# Mutating a nanobody against cytidine deaminase

The target is cytidine deaminase from Bacillota, possibly one domain of it: MATTEMIDLAIEVSKKAYVPYSHFPIGAVLLTKDGKIFTGVNVENASFGLTNCGERTAIFKAVSEGYQSFSELVVYGETEEPVSPCGACRQVMTEFMAPDALITLVAKDKSTKVMTLEELLPYSFRDLD

The starting binder is a nanobody (VHH): DVQLVESGGGLVNPGGSLRLSCAASGRTFDNYLTGWFRQAPGKEREFVVAIGRGRPLPDAVSLEGRFTISRDNAKNTVYLQINSLRPEDTAVYYCASFLLLEGYPGYLGLLNAYWGQGTLVTVSS

Co-folded model of the target and the binder:
């Protein structure tokens, strides 16, 4: 369960988002299984297909630092209802997070929706061995 | 929430060794770091060393490898082995359970920290 400190961090980092096209900042807080926290924000591109979401930014930063196991993710967006991750971000989560990992989605009024990764992307394509 | 109880402090001669224990009870969190901080008289609390899910984090370079952290998961206990003790090591040693934000200098990026009451280590001069 995300704490007030983690939610406030997601809100605060979202202010650093690079969003000149949508003006829709996303802040993400990623908790590793090793006690380290990484943050991410969306980084937009004029070619929208090259935009990187805040969730993936946090995950890729952590992986590049050698952390590959994550237990929780907090995602903040300035939305009326708790923000919904895109399908690409859900698939990237399944690469590094267990089905029971908790995803806390935070709306602009700080209301939350807590889901497991399995709930976000049921029967996901996973490990090929 | 988690409660942390330190033990093993005391008076010791220079060059001696001590092993501090930090026993965790209540609600524990597998994904938290557990670490040791110390506060000498008239100084600010400083980071010593921490351990995550079975791997220690690097300690401060100034400690010269004299401090070794380990964990016994069966007992929910973290240990700090302090060797070659010096009078400068005299301090109250605190155990903490916490999350650490990457990119912050030192221990300033602590989140969700839980603290023990501390145990006094005195190295006679």
């Amino acid at each position: 369960m995300a704490t007030t400190e983690m939610i406030d961090l997601a809100i605060e980092v979202s202010k650093k988002a690079y969003v000149p096209y949508s003006h829709f900042p996303i802040g993400a807080v990623l908790l590793t299984k090793d006690g380290k926290i990484f943050t991410g924000v969306n980084v937009e591109n004029a070619s929208f297909g090259l935009t990187n979401c805040g969730e993936r930014t946090a995950i890729f930063k952590a992986v590049s630092e050698g952390y590959q196991s994550f237990s929780e993710l907090v995602v903040y967006g300035e939305t009326e209802e708790p923000v919904s991750p895109c399908g690409a971000c859900r698939q990237v989560m399944t690469e590094f997070m267990a089905p029971d990992a908790l995803i806390t989605l935070v709306a602009k009024d700080k209301s939350t929706k807590v889901m497991t990764l399995e709930e976000l992307l049921p029967y996901s394509f996973r490990d090929l061995d | 929430d988690v409660q942390l109880v330190e033990s093993g402090g005391g008076l010791v001669n220079p060059g001696g060794s001590l092993r501090l224990s930090c026993a965790a009870s209540g609600r524990t969190f597998d994904n938290y770091l557990t670490g040791w901080f110390r506060q000498a008289p008239g100084k600010e609390r400083e980071f010593v060393v921490a351990i995550g899910r079975g791997r220690p984090l690097p300690d401060a370079v100034s400690l010269e490898g004299r401090f070794t952290i380990s964990r016994d998961n069966a007992k929910n206990t973290v240990y700090l082995q302090i060797n070659s003790l010096r009078p400068e090591d005299t301090a109250v040693y605190y155990c903490a359970s916490f999350l650490l934000l990457e990119g912050y200098p030192g221990y300033l990026g602590l989140l969700n920290a839980y603290w023990g009451q501390g145990t006094l280590v005195t190295v006679s001069s």

Residues are numbered sequentially along each chain, not by an antibody scheme. Every structure and binding outcome here is a prediction from a modelled interface, not a measurement.

The site centres on a target strand running from Gly35 to Phe38, beside a loop at Lys33 and Asp34 and a helix carrying Glu5 and Leu9. The binder's CDR3 pairs with that strand through the backbones of Leu100 and Glu102, while CDR1 lies near the loop. Each step mutates the parent sequence, meaning the best binder so far.

## Step 1: L99T and L100E

Q: Would dropping L99T with L100E from the panel mean missing a better binder?

A: No, predicted binding declines sharply. In the parent's CDR3, Leu99 packs against target Leu31, Gly35 and Ile37, and Leu100 leans on target Lys36. The variant cannot be placed reliably. Two polar side chains together probably shield this strand pairing less well than the leucines.

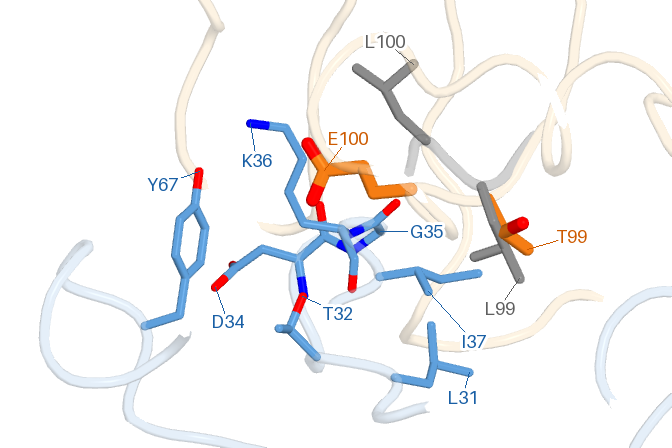
L99T and L100E overlaid on the parent's pose near target Leu31, Lys36 and Ile37, with old side chains gray, new ones orange and target residues blue. Here and below, any dashes link polar atoms that lie close in one sampled model; the description keeps to bonds found in a majority of the models.

## Step 2: L57W and N112R

Q: In what direction, if any, would L57W with N112R move binding?

A: Downward, by prediction. Leu57 in CDR2 only grazes target Lys36, whereas Asn112 in CDR3 hydrogen-bonds to target Thr3 and Glu5. No dependable pose emerges, and either larger side chain might be crowding the interface.

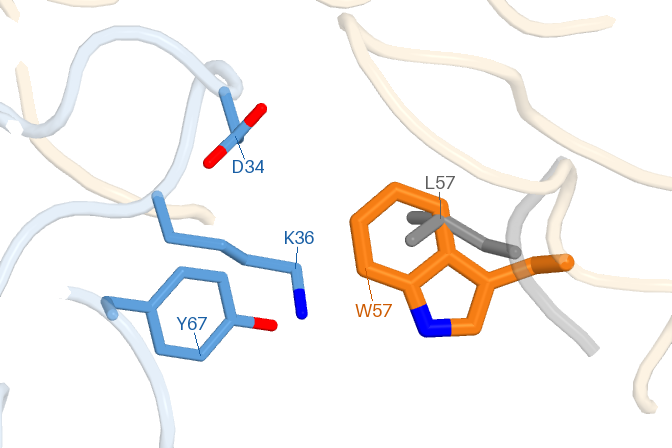
L57W overlaid on the parent's pose near target Asp34, Lys36 and Tyr67.

## Step 3: R53W and A113P

Q: How do R53W and A113P alter recognition of the target?

A: Predicted recognition worsens, and the pose becomes uncertain. Arg53 in CDR2 only brushes target Lys33 and Asp34, and Ala113 has no lasting contact, so the contacts explain little. Proline may strain the base of CDR3.

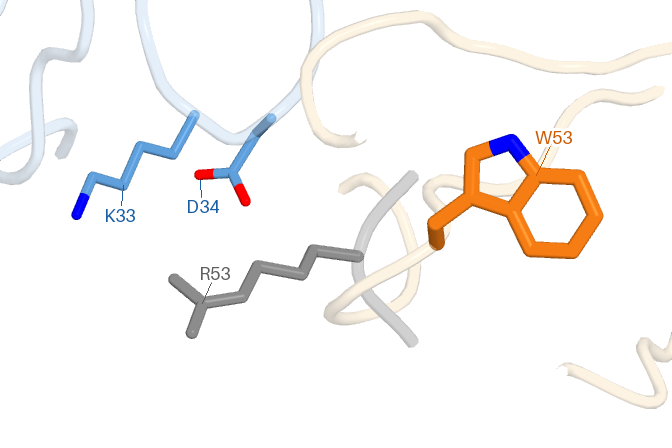
R53W beside target Lys33 and Asp34.

## Step 4: L33F, L57A, L99A and E102H

Q: Is the L33F, L57A, L99A and E102H variant an improvement over the parent sequence?

A: No, it is a large predicted setback, with no convincing pose. Histidine cannot be expected to keep Glu102's salt bridge to target Lys36, and alanine removes most of Leu99's packing surface. Phe33 also adds bulk where CDR1 meets target Gly35. The blame cannot be divided.

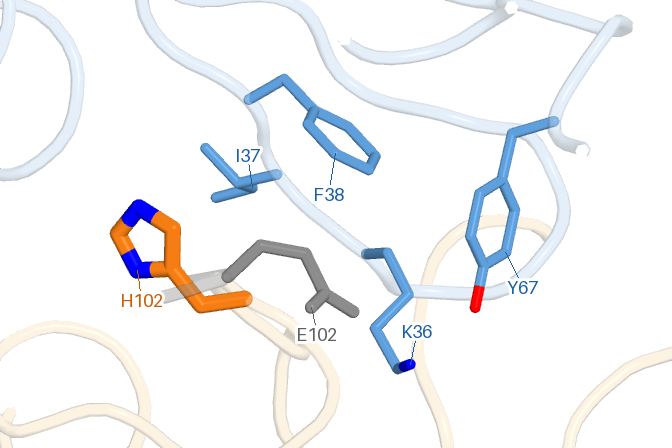
E102H overlaid on the parent's pose near target Lys36, Ile37 and Phe38.

## Step 5: F98Y and L100R

Q: Will F98Y with L100R let the binder engage the target more strongly?

A: No, far less strongly in the model, which finds no reliable pose. In CDR3, Phe98 hardly reaches target Gly35, but Leu100 rests on target Lys36. Arginine there could bring two positive charges together, although step 1's negative glutamate also fared badly, so losing leucine may matter more.

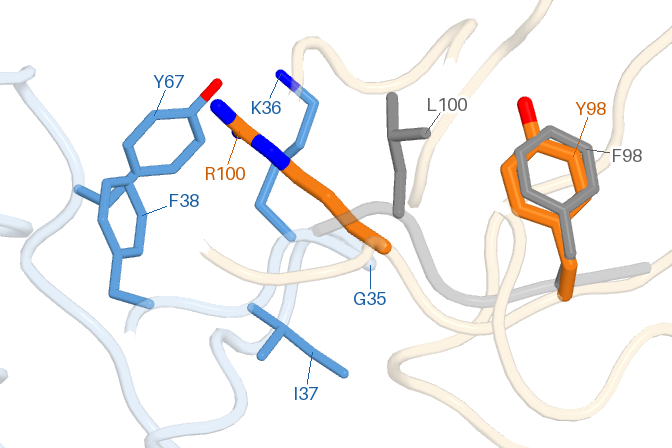
F98Y and L100R overlaid on the parent's pose near target Gly35, Lys36 and Ile37.

## Step 6: D30S and Y32R

Q: Do D30S and Y32R leave binding better or worse than the parent's?

A: Better, as predicted, and this becomes the parent sequence. In CDR1, Ser30 gives up a faint contact with target Lys33, while Arg32 grazes target Gly35 as tyrosine did. Binder Asn112 gains a hydrogen bond to target Glu5, but Asn31 loses its bonds to target Gly35 and Ser71, and Leu111 leaves target Ile37. These contacts do not explain the gain.

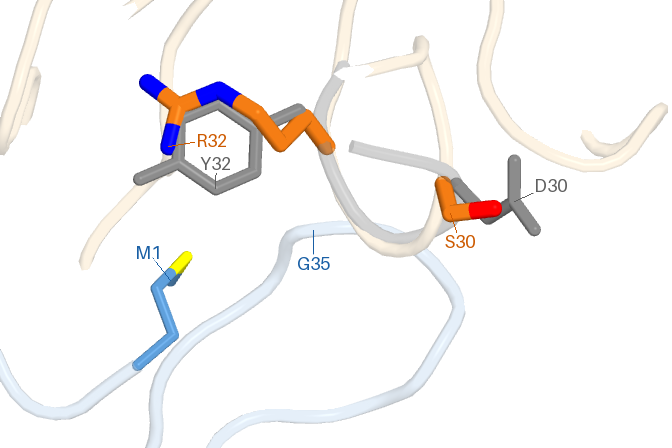
D30S and Y32R with target Met1 and Gly35.

## Step 7: N31S and L33A

Q: If we set aside N31S with L33A, would we miss a better binder?

A: No, predicted binding falls steeply and no pose is trustworthy. In the parent's CDR1, Asn31 packs against target Lys33 and Leu33 against target Gly35. Shrinking both together may leave this parent's loop too little support.

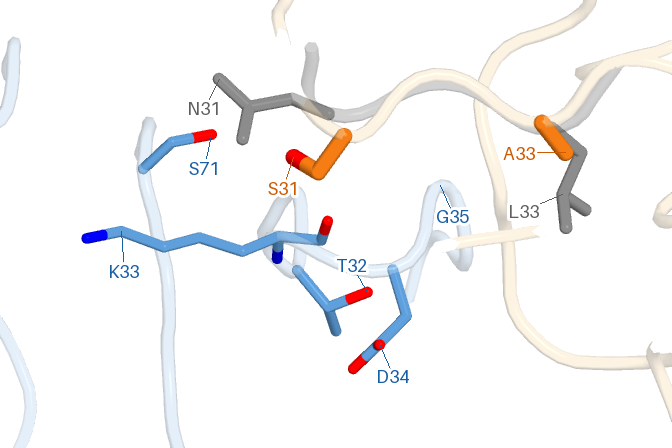
N31S and L33A overlaid on the parent's pose near target Lys33, Asp34 and Gly35.

## Step 8: R32P, L33G, L100Y and N112S

Q: Which way, if any, do R32P, L33G, L100Y and N112S move binding?

A: Far downward in the prediction, with no settled pose. Proline and glycine could reshape CDR1 beside target Gly35. In CDR3, tyrosine brings a bulky ring to the strand pairing, and serine may not reach target Glu5 as Asn112 does. Any of these could contribute.

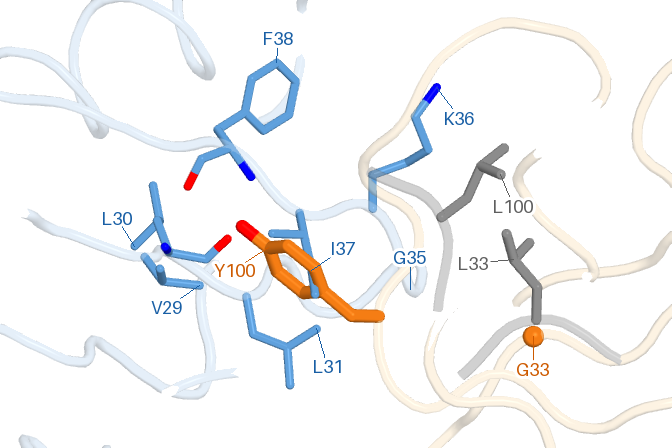
L33G and L100Y overlaid on the parent's pose near target Gly35, Lys36 and Ile37.

## Step 9: N31S, T34I, R53Y and G54T

Q: What do N31S, T34I, R53Y and G54T do to recognition?

A: Predicted recognition improves, and all four carry forward. In CDR1, Ser31 keeps the packing on target Lys33, adds target Leu31 and hydrogen-bonds to target Ser71. Ile34 makes no steady contact. In CDR2, Tyr53 removes a positive charge near target Lys33, and its backbone bonds to target Asp34. Thr54 bonds to Asp34 through both backbone and side chain, where glycine had no lasting contact.

Surrounding that carboxylate with hydrogen-bond donors plausibly outweighs binder Leu99's lost contact with target Leu31, though no mutation is isolated. N31S also appeared in step 7, so its partners evidently matter.

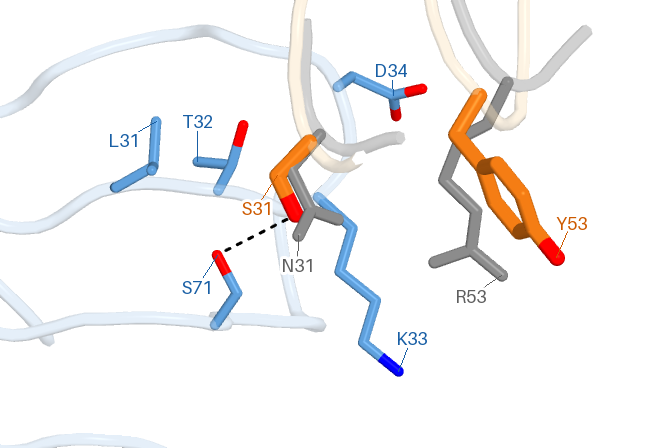
N31S and R53Y near target Leu31, Lys33, Asp34 and Ser71.

## Step 10: S31G, L33T, L99Q and N112D

Q: Does the S31G, L33T, L99Q and N112D variant improve on the parent sequence?

A: No, it is predicted to bind worse. Gly31 trades serine's packing and its bond to target Ser71 for a backbone bond with target Lys33. Thr33 bonds to the backbone of target Asp34, Gln99 packs on target Leu31 and Ile37, and Glu102 gains a bond to target Thr39. However, Asp112 puts a negative charge beside target Glu5, and that repulsion may help cancel the new bonds.

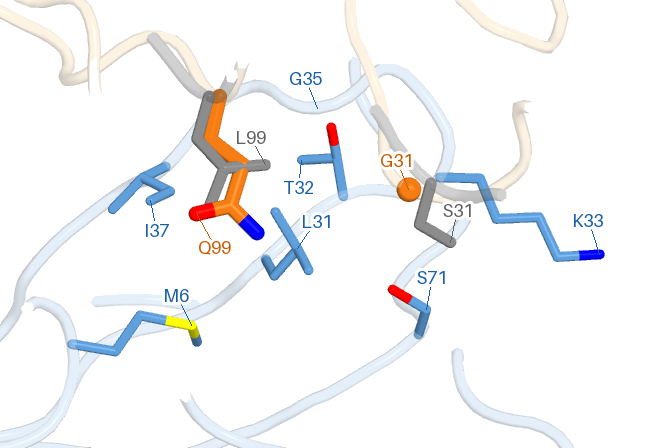
S31G and L99Q near target Leu31, Lys33, Ile37 and Ser71.

## Step 11: S31G, G52L, L100Q and L101F

Q: Will S31G, G52L, L100Q and L101F strengthen engagement?

A: No, predicted engagement is much weaker, and the binder cannot be confidently placed. Gly31 lacks a hydroxyl for target Ser71, and Leu52 adds bulk to CDR2 near target Asp34. In CDR3, Gln100 makes the pairing segment more polar, while Phe101 may fit poorly where leucine meets target Leu9 and Ile37.

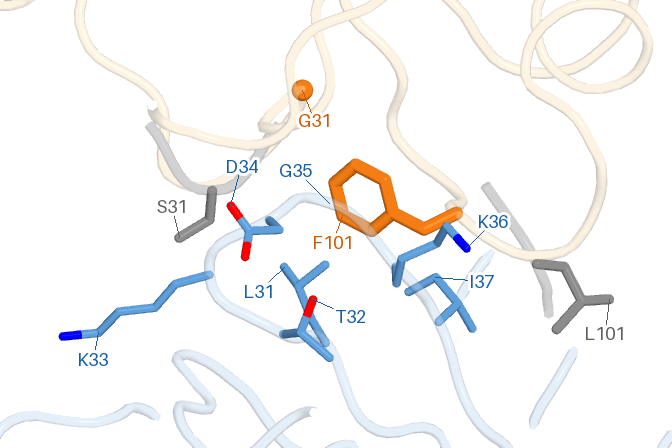
S31G and L101F overlaid on the parent's pose near target Leu31, Lys33 and Ile37.

## Step 12: G52R, Y53H, T54R and E102F

Q: Is binding better or worse with G52R, Y53H, T54R and E102F?

A: Much worse, by prediction, with no credible pose. Arginines might seem to suit target Asp34, but they could disturb the compact CDR2 turn through which Tyr53 and Thr54 bond to it. Phe102 simultaneously replaces the glutamate that packs on target Phe38, so the cause stays open.

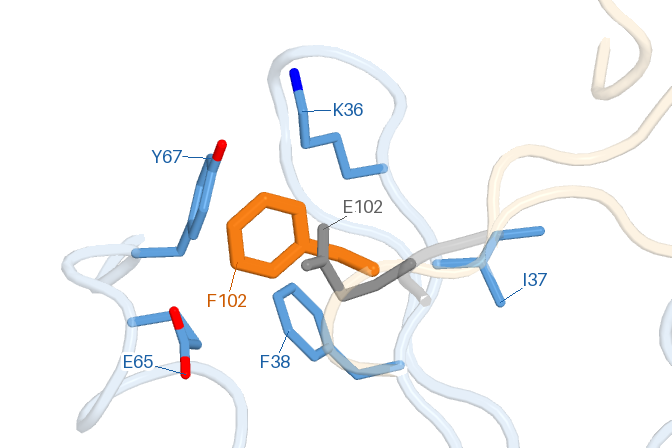
E102F near target Lys36, Ile37 and Phe38.

## Step 13: G52S and L99N

Q: Would leaving out G52S with L99N cost us a better binder?

A: No, predicted binding is about the same, and the parent stays. Asn99 still packs on target Ile37 and now hydrogen-bonds to the backbone of target Gly35, so a polar residue can be accommodated here. Ser52 barely reaches the target. Binder Tyr53 and Thr54 lose their backbone bonds to target Asp34, while Thr54, Arg55 and Leu111 pick up other contacts. Gains and losses appear to balance.

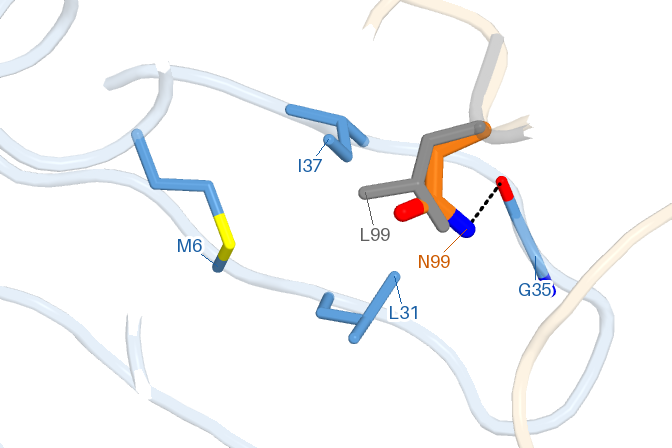
L99N among target Met6, Leu31, Gly35 and Ile37.

## Step 14: F29L, L33A, P58G and Y107E

Q: In what direction do F29L, L33A, P58G and Y107E shift binding?

A: Upward in the model, giving a new parent sequence. Ala33 only skims target Gly35, where leucine packed, and positions 29, 58 and 107, one in each CDR, make no steady contact before or after. Binder Glu102 gains packing on target Lys36 and Leu111 on target Glu5, while Leu99 leaves target Gly35. The benefit may come indirectly from loop shape. L33A, part of step 7's decline, is tolerated in this setting.

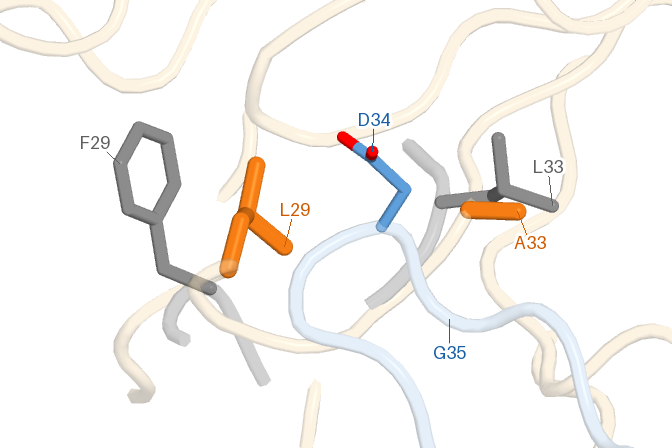
F29L and L33A with target Asp34 and Gly35.

## Step 15: R32Y and L101Y

Q: How is recognition affected by R32Y with L101Y?

A: It is predicted to worsen greatly, leaving no reliable pose. R32Y restores the starting residue at a CDR1 position that only brushes the target. Leu101 packs against target Leu9, where tyrosine may be too bulky, as phenylalanine may have been in step 11. Neither aromatic is tested alone.

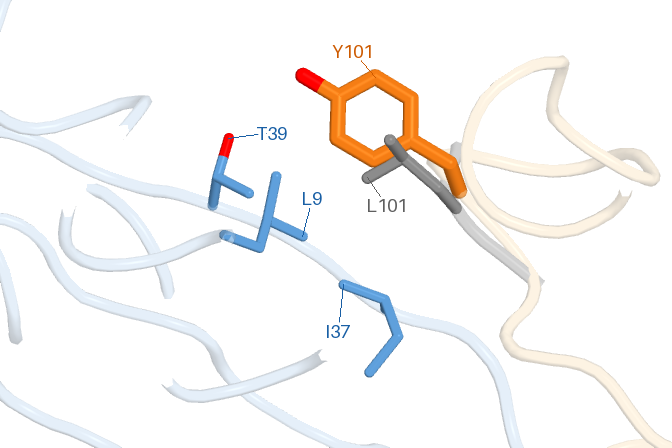
L101Y near target Leu9, Ile37 and Thr39.

## Step 16: G52S, R55Y, L100M and N112D

Q: Is the G52S, R55Y, L100M and N112D variant an advance on the parent?

A: No, predicted binding is far poorer. The parent's Arg55, in CDR2, forms a salt bridge with target Asp34, bonds to the backbone of target Gly66 and packs on target Tyr67. Tyr55 touches only Asp34. Although Ser52 also bonds to Asp34, Tyr53 and Thr54 lose their backbone bonds to it, and Leu57 leaves Tyr67. Met100 preserves the strand pairing, while Asp112 again faces target Glu5. The weakened CDR2 network and that repulsion are likely causes.

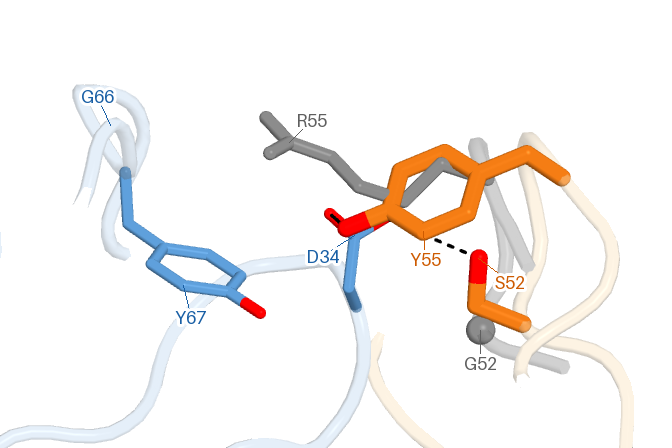
G52S and R55Y near target Asp34, Gly66 and Tyr67.

## Step 17: P105T and L108E

Q: Will P105T with L108E let the binder hold the target more strongly?

A: Yes, more strongly by prediction, and both carry forward. Neither CDR3 position has steady target contact before or after. Yet binder Glu102 exchanges its packing on target Lys36 for a salt bridge with target Lys61 and a bond to the backbone of target Thr39, while Leu101 loses target Leu9. The mutations may let the loop settle with its glutamate better placed.

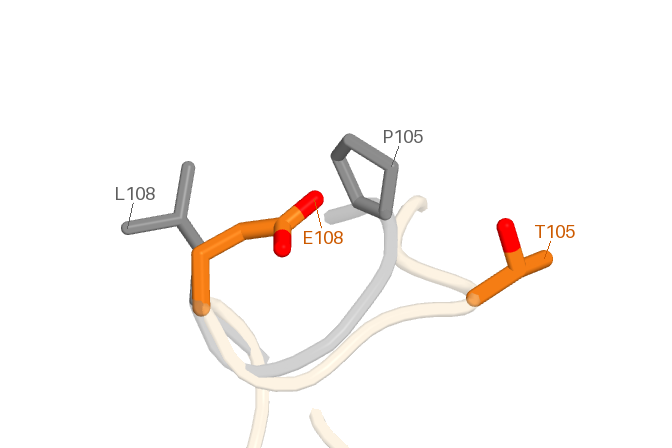
P105T and L108E, with no target residue close enough to be drawn.

## Step 18: G52L, T54I, L100P and E102M

Q: How does the G52L, T54I, L100P and E102M variant compare with the parent sequence in binding the target?

A: It is far worse in the prediction, with no dependable pose. Leu52 adds bulk near target Asp34, and Ile54 lacks the hydroxyl that bonds to it. Pro100 has no backbone NH to offer the target strand, and Met102 cannot form the salt bridge with target Lys61. Each could be damaging.

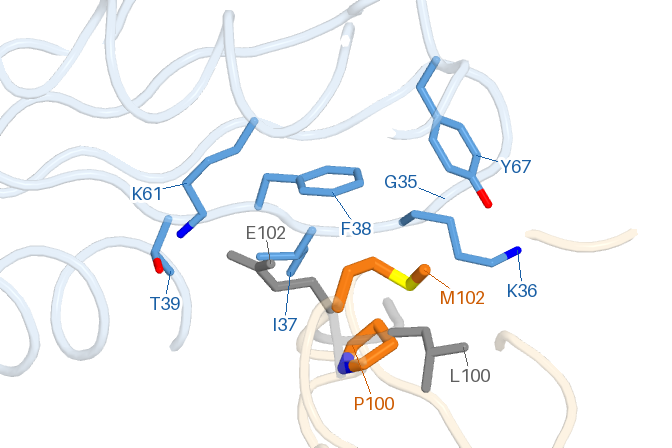
L100P and E102M near target Gly35, Ile37, Thr39 and Lys61.

## The resulting design and what the target wants

The best design comes from step 17 and accumulates the mutations of steps 6, 9, 14 and 17: DVQLVESGGGLVNPGGSLRLSCAASGRTLSSRAIGWFRQAPGKEREFVVAIGYTRPLGDAVSLEGRFTISRDNAKNTVYLQINSLRPEDTAVYYCASFLLLEGYTGEEGLLNAYWGQGTLVTVSS

Its modelled interface is confident, and it is predicted to bind far better than the starting nanobody.

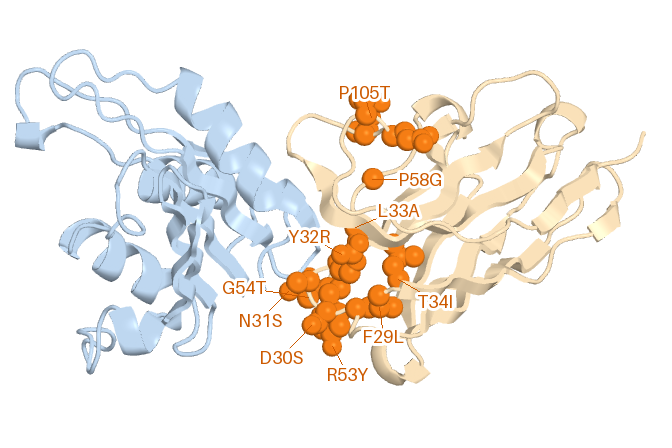
The final complex, with the target pale blue, the binder pale orange and side chains that differ from the start as orange spheres.

The predictions favor a CDR3 that pairs with target Gly35 and Ile37 through Leu100 and Glu102, with the glutamate also reaching target Thr39 and Lys61. Every variant replacing either residue, or putting an aromatic at 101, fares far worse. Position 99 needs to cover target Ile37, which leucine does and asparagine can also manage. Leu111 packs against the target's helix, and neutral Asn112 suits the neighborhood of target Thr3 and Glu5.

In CDR2, they favor hydrogen-bond donors around target Asp34: the backbone of Tyr53, the hydroxyl of Thr54 and the positive charge of Arg55, which joins Leu57 against target Tyr67. In CDR1, small, polar Ser31 reaches target Ser71.

They disfavor bulk at binder position 52, an acid at 112 and proline in the pairing strand. Because the mutations always come in groups, these preferences remain inferences, and residues that never touch the target may still decide how well the loops fit.